Researcher: The target is ADP-ribosyl cyclase/cyclic ADP-ribose hydrolase from Vitis vinifera, possibly just one domain of it.

Target sequence: MASSTQKPSSSSSTLIRKYNFDVFLSFRDDQLERGEEIKSKLLKTIEESRISIVVFSKDYAQSKWCLDELTKIMECREEMEQTVFPVFYHVDPSDVRKQARSFGEAFSIHERKVDEKKVQRWKDSMTKASDLSGFHVNDG

Starting minibinder: QSEAEAKRELAEKFKERYEKLMKDHKNLSELVEILARALYKYAVKIVEKSGDRELGEALMGVLERMVEEEVKKQ

Co-folded model of the target and the binder:
């Protein structure tokens, strides 16, 4: 066993953790759009977070910023082995996976205005995220 | 008057729930402790900043279920 009051004597004490914390929460917040355009800081925070929690609500995919965050979160999971926990907030995970219902409505709008390759990256990220073990918050 | 007071009261109830949960369950993994604390912090922030009580309560529910599932594995 490791000695006394500190972490064990494992090699992890010699590694520089790239994570400054913590948990990043990605969710649809209508008030965020009213004066904050600090996207580069949010993407850096995602890179520096050990864990990301993604709250999929009916309106999540309406926000291009949320979709950009999600894509970055999934890239970090794949490239840096960071952990991701989806929360399905009053939505069916299959609708996220298939971009159905409210998600489909949001993407039909994006497909008219946003580059096709970028939209496909957003969709792929949603599908990958919906396949992860997560938490369901149902209507009751 | 008090929507601001109601927000603070709900945040205080979240704090009491979180503190009791962590006091009652001392053998949680470091990961679960980190996640529980983060979910609690976000739940309070959401209620205080936006007043979205349903989302705040949902995050509290997620952390409580996560701790309960960890305890069942023991």

Modeller: All structures and binding outcomes here are computed predictions, not measurements.

Researcher: What does V62A do, in the binder's third helix?

Modeller: The starting design has no reliable placement on the target, so V62 has no known partners. The mutation is expected to reduce affinity. Placement stays uncertain with the smaller alanine, leaving no contacts to explain the loss.

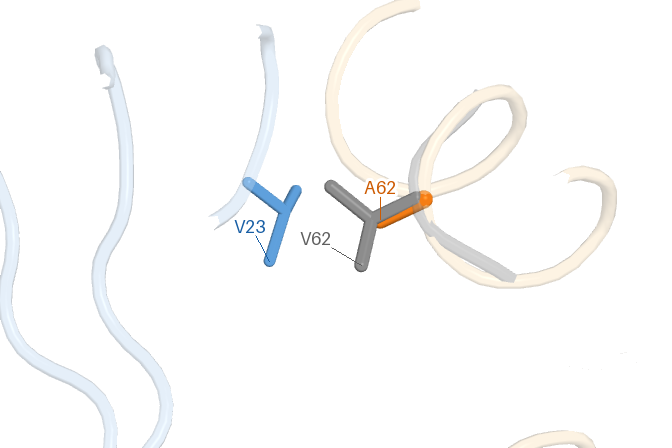
Binder mutation V62A near target V23, with the old binder overlaid on the new pose; the old side chain is gray, the new one orange and target residues blue. Throughout, dashed lines are the polar contacts of just the one model drawn; a bond that most other predictions lack is treated as absent in the text.

Researcher: And L59I, in the same helix?

Modeller: L59 also has no defined partners. This design scores below the parent and remains unplaced. Isoleucine branches close to the backbone and generally suits helices less well than leucine, which might contribute.

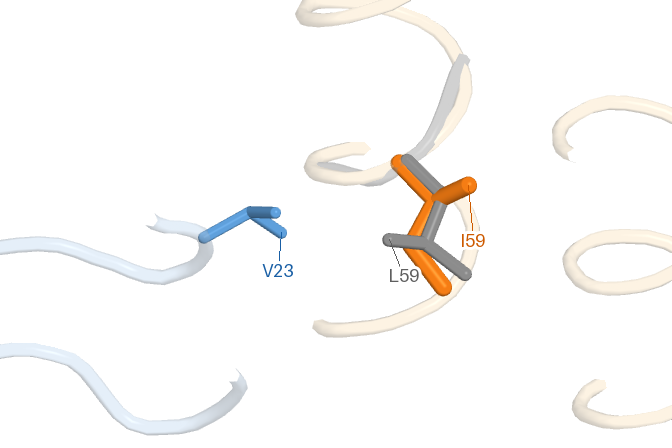
L59I near target V23, with the old binder overlaid on the new pose.

Researcher: What about enlarging its neighbour with A58L?

Modeller: What A58 touches is equally uncertain. The design underperforms in silico. With no trustworthy arrangement of the two chains, I cannot say whether leucine crowds anything.

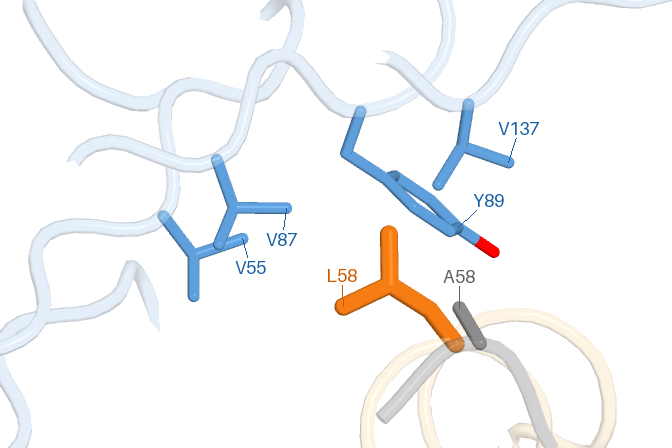
A58L with target V55, V87, Y89 and V137.

Researcher: How does L55I fare, one turn earlier?

Modeller: Binder L55 has no established contacts, and replacing it is expected to hurt. The complex is still ill-defined, though the helix preference suggested for L59I could apply here too.

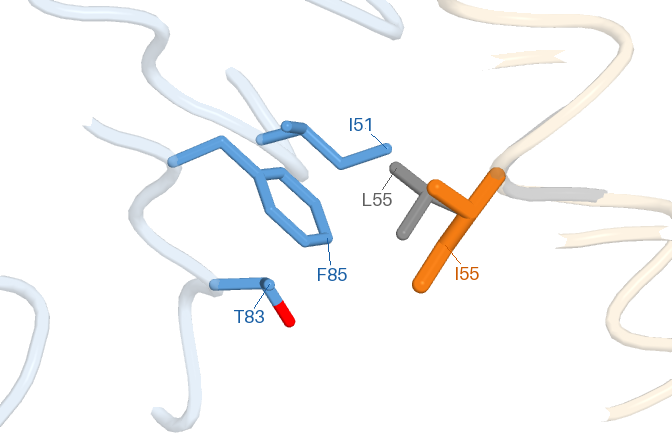
L55I with target I51, T83 and F85, the old binder overlaid on the new pose.

Researcher: Y42E trades an aromatic ring for an acid in the second helix. What follows?

Modeller: I cannot assign Y42 any partners in the parent. Predicted binding is about the same. Neither design docks convincingly, so the tie says little about the ring's value, and tyrosine stays.

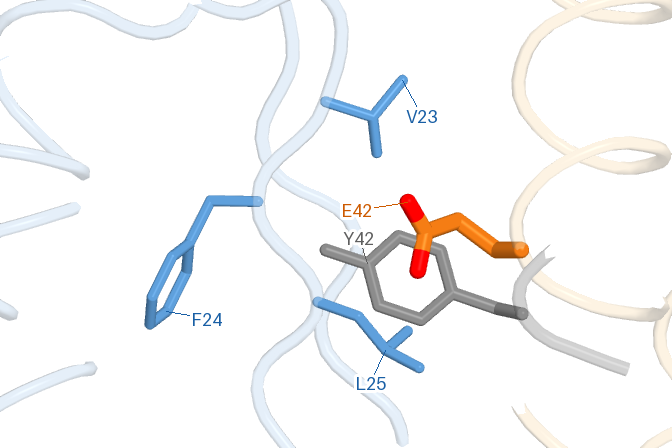
Y42E with target V23, F24 and L25.

Researcher: What about E54W, in the third helix?

Modeller: E54's partners are unknown in this parent. The tryptophan design is predicted to bind worse. It finds no dependable position either, so the cause is unclear. The starting design remains the parent.

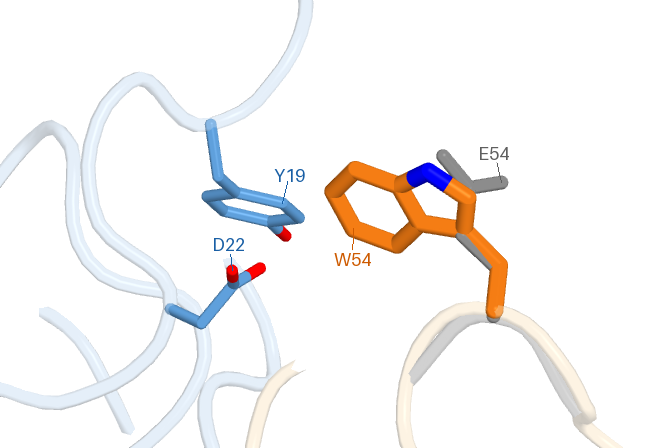
E54W with target Y19 and D22, the old binder overlaid on the new pose.

Researcher: K49R keeps the positive charge in the second helix. Does it matter?

Modeller: K49 has no assignable contacts. The mutation is expected to enhance affinity and is carried forward. The binder now takes a defined position, yet R49 makes no consistent contact with the target, so any benefit seems indirect.

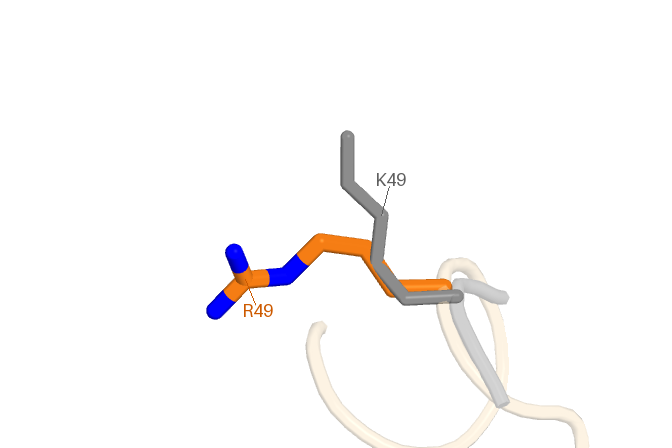
K49R, with no target residue close enough to draw.

Researcher: Next door, what does S50N do?

Modeller: In the new parent, S50 has no lasting contact with the target. This design outperforms it in silico, so the parent now carries K49R+S50N. Binder N50 hydrogen-bonds to target D29 and rests against Q31. Asparagine reaches farther than serine, and its amide can donate a hydrogen bond to an acid, which probably suits this polar loop.

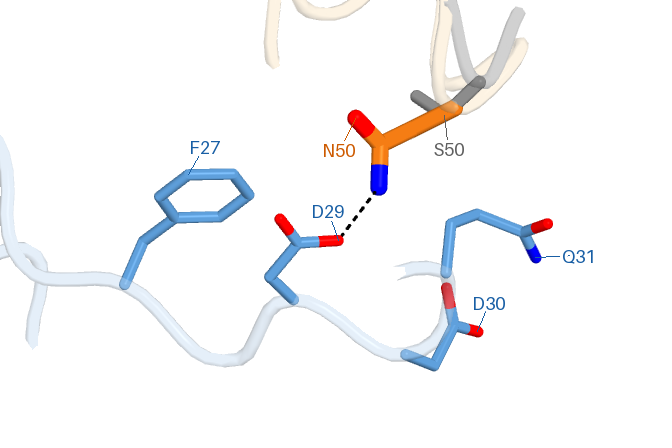
S50N with target F27, D29, D30 and Q31.

Researcher: And E70Y, late in the third helix?

Modeller: E70 does not regularly touch the target. The design scores far below the parent and is set aside. Y70 makes no stable contact either, while binder N50 loses its packing against target Q31. That suggests a shift in the fit, but the contacts do not show why.

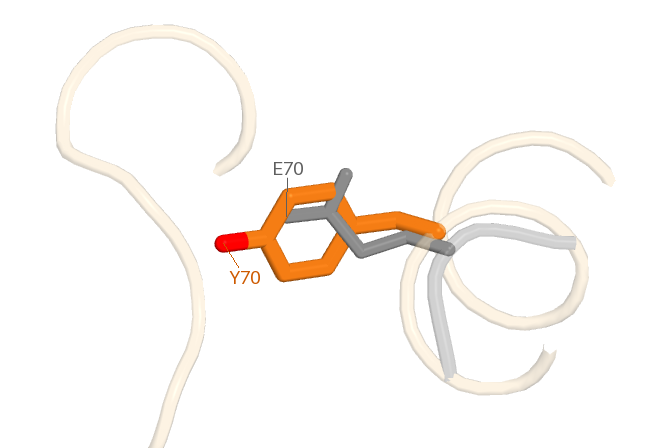
E70Y, with no target residue close enough to draw.

Researcher: What about L59Y+R65W, both in the third helix?

Modeller: Binder L59 grazes target L25 and V55, and binder R65 hydrogen-bonds to the backbone of target H136. The pair is expected to reduce affinity sharply. The binder no longer has a reliable placement. Crowding by the rings or loss of the arginine's bond could be responsible, but this design cannot separate the mutations.

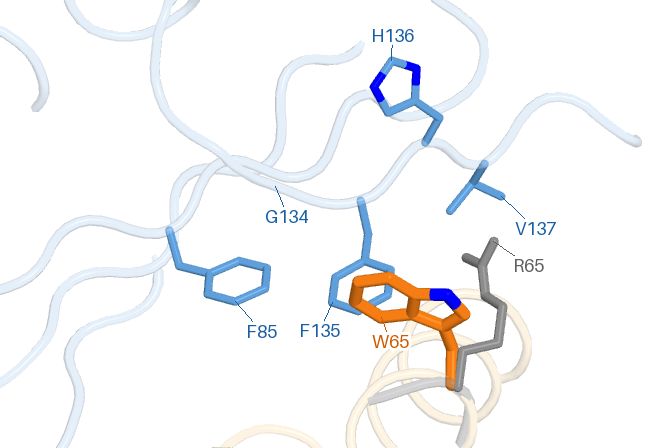
R65W with target F85, G134, F135, H136 and V137, the variant overlaid on the earlier design's pose.

Researcher: How does M66N turn out?

Modeller: Binder M66 lies against the ring of target F135. With asparagine, the design is predicted to bind much worse, and its docking becomes uncertain. A flexible, nonpolar methionine can mould itself to an aromatic ring, whereas a short polar amide probably covers it poorly.

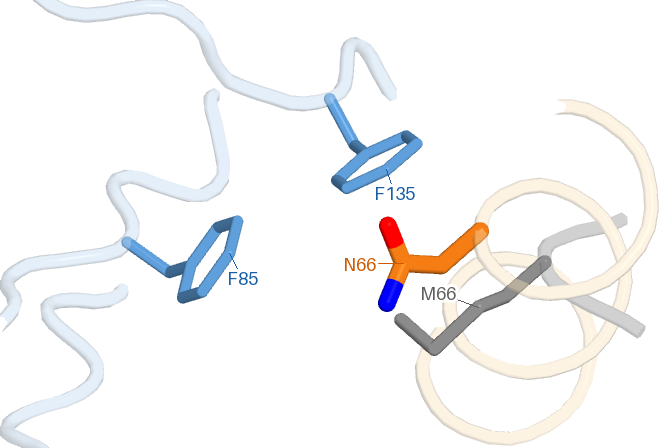
M66N with target F85 and F135.

Researcher: And E30Y+L39R, in the second helix?

Modeller: Binder E30 just brushes target R50, while binder L39 nestles against target I53. Together the mutations are expected to hurt badly. No well-defined complex remains. Burying arginine against a nonpolar strand would be costly, but removing an acid near R50 might also matter, so neither takes the blame alone.

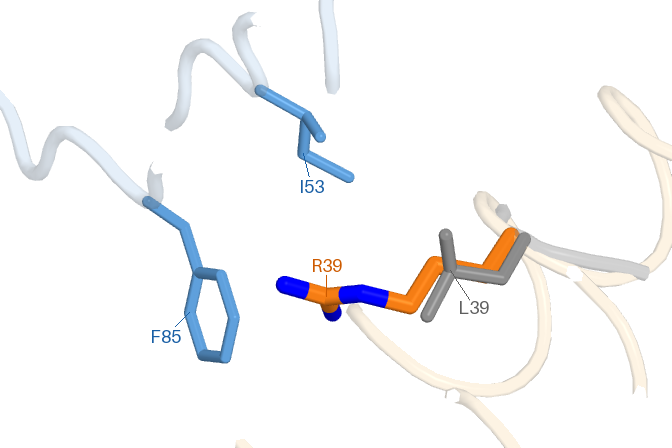
L39R with target I53 and F85, the variant overlaid on the earlier design's pose.

Researcher: What does R65M do on its own?

Modeller: The parent's R65 makes that hydrogen bond to the backbone of target H136. The design underperforms in silico. M65 only skims target F135 and H136, although binder Y42 gains a hydrogen bond to the backbone of target S3. Methionine's side chain, like tryptophan's earlier, lacks arginine's long, charged donor group, which may account for the loss.

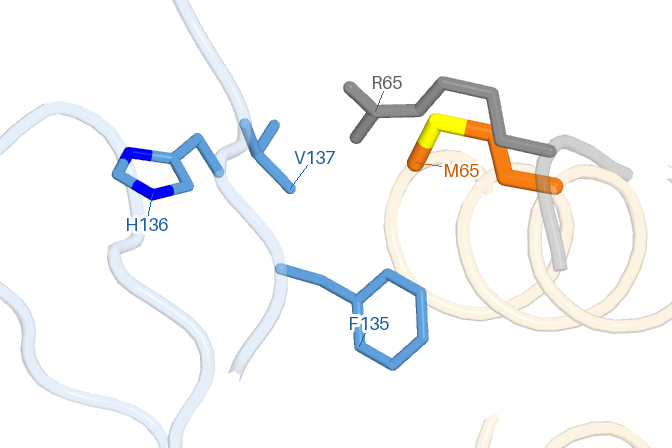
R65M with target F135, H136 and V137.

Researcher: What happens with A38G+E70Y?

Modeller: Binder A38, in the second helix, sits against target V23, and E70 has no regular partner. This design scores far above the parent and replaces it. G38 has only slight contact with V23, and Y70 still has no consistent contact. Elsewhere, binder I34 gains packing against target R50 and I51, and binder Y42 against target F24.

Since E70Y alone was expected to hurt the same parent, glycine makes the difference, at least alongside Y70. Removing the methyl group may let the helix settle closer to the target's strands. A38G without E70Y is untested.

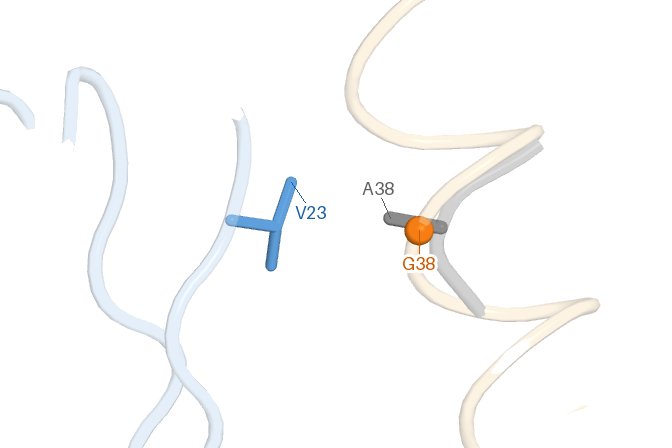
A38G with target V23.

Researcher: How does M66N fare in this parent?

Modeller: M66 again rests on target F135. The mutation is expected to reduce affinity greatly. N66 still touches the ring, and binder E30 gains a salt bridge to target R50, but binder N50 loses its packing against target F27. As before, a polar amide seems a poor substitute for methionine, even when contact persists.

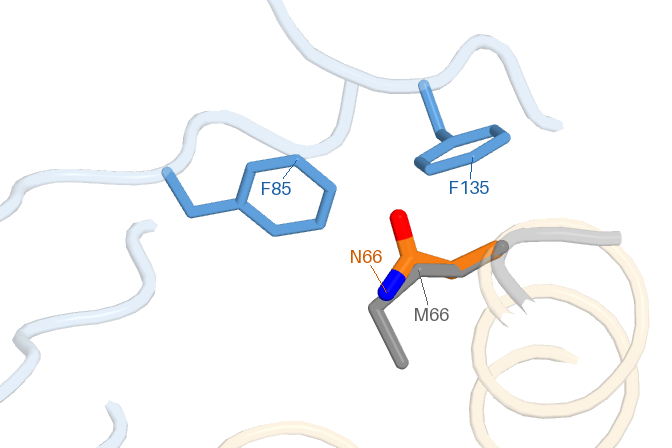
M66N with target F85 and F135.

Researcher: What about A11V, in the first helix?

Modeller: A11 makes no sustained contact with the target. The design is predicted to bind far worse. V11 does not engage the target either, yet binder N50 again loses contact with target F27. The branched valine may disturb the binder's own helices, though the contacts do not establish that.

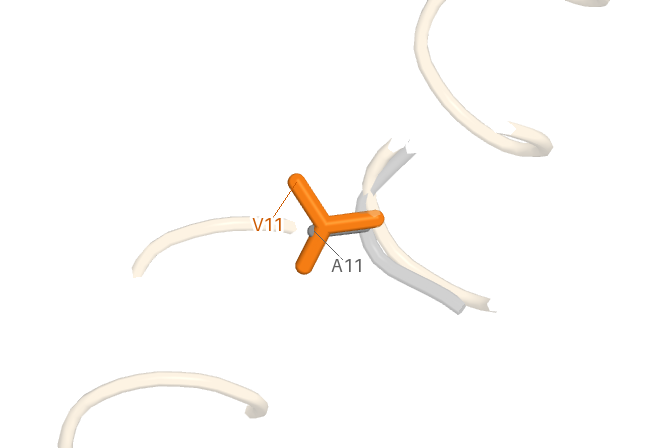
A11V, with no target residue close enough to draw.

Researcher: Which design is best overall?

Modeller: The one carrying A38G+K49R+S50N+E70Y. It scores far above the start and has a confidently predicted interface.

Final sequence: QSEAEAKRELAEKFKERYEKLMKDHKNLSELVEILARGLYKYAVKIVERNGDRELGEALMGVLERMVEEYVKKQ

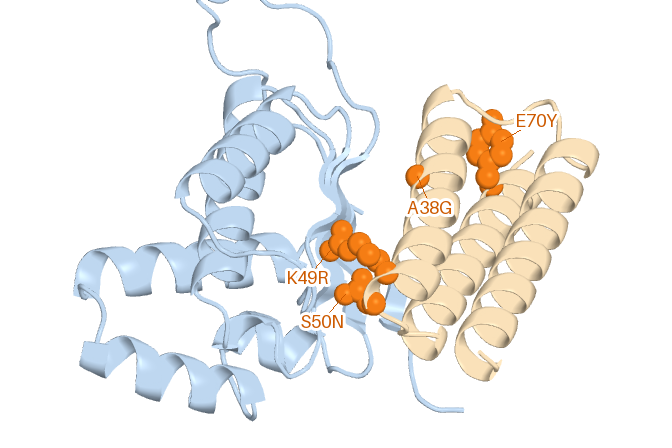
The whole final complex, with the target pale blue, the binder pale orange and side chains that differ from the start as orange spheres.

Researcher: What does this target want from a binder?

Modeller: The predictions favor nonpolar side chains from the second and third helices covering the target's strands. Binder L31, I34, L35 and L39 cover the patch of target I51, I53 and F85. Binder Y42 lies along target V23, F24 and L25, with hydrogen bonds to that strand's backbone, and glycine is preferred at nearby binder position 38, at least with Y70. Binder I46, L55, A58 and V62 spread across target F27, F85, V87, Y89 and V137, while binder V62 and M66 meet target F135.

Around this patch, the predictions favor matched polar groups: binder N50 bonding to target D29 and D30, R65 to the target's H136 backbone, R37 to target D22, and E54 to target H90. Of these, only positions 50 and 65 are tested in a well-placed complex.

They disfavor asparagine at binder position 66, methionine at 65, valine at 11, tyrosine at 70 without G38, and the pairs L59Y+R65W and E30Y+L39R. Even positions away from the target can change predicted affinity greatly.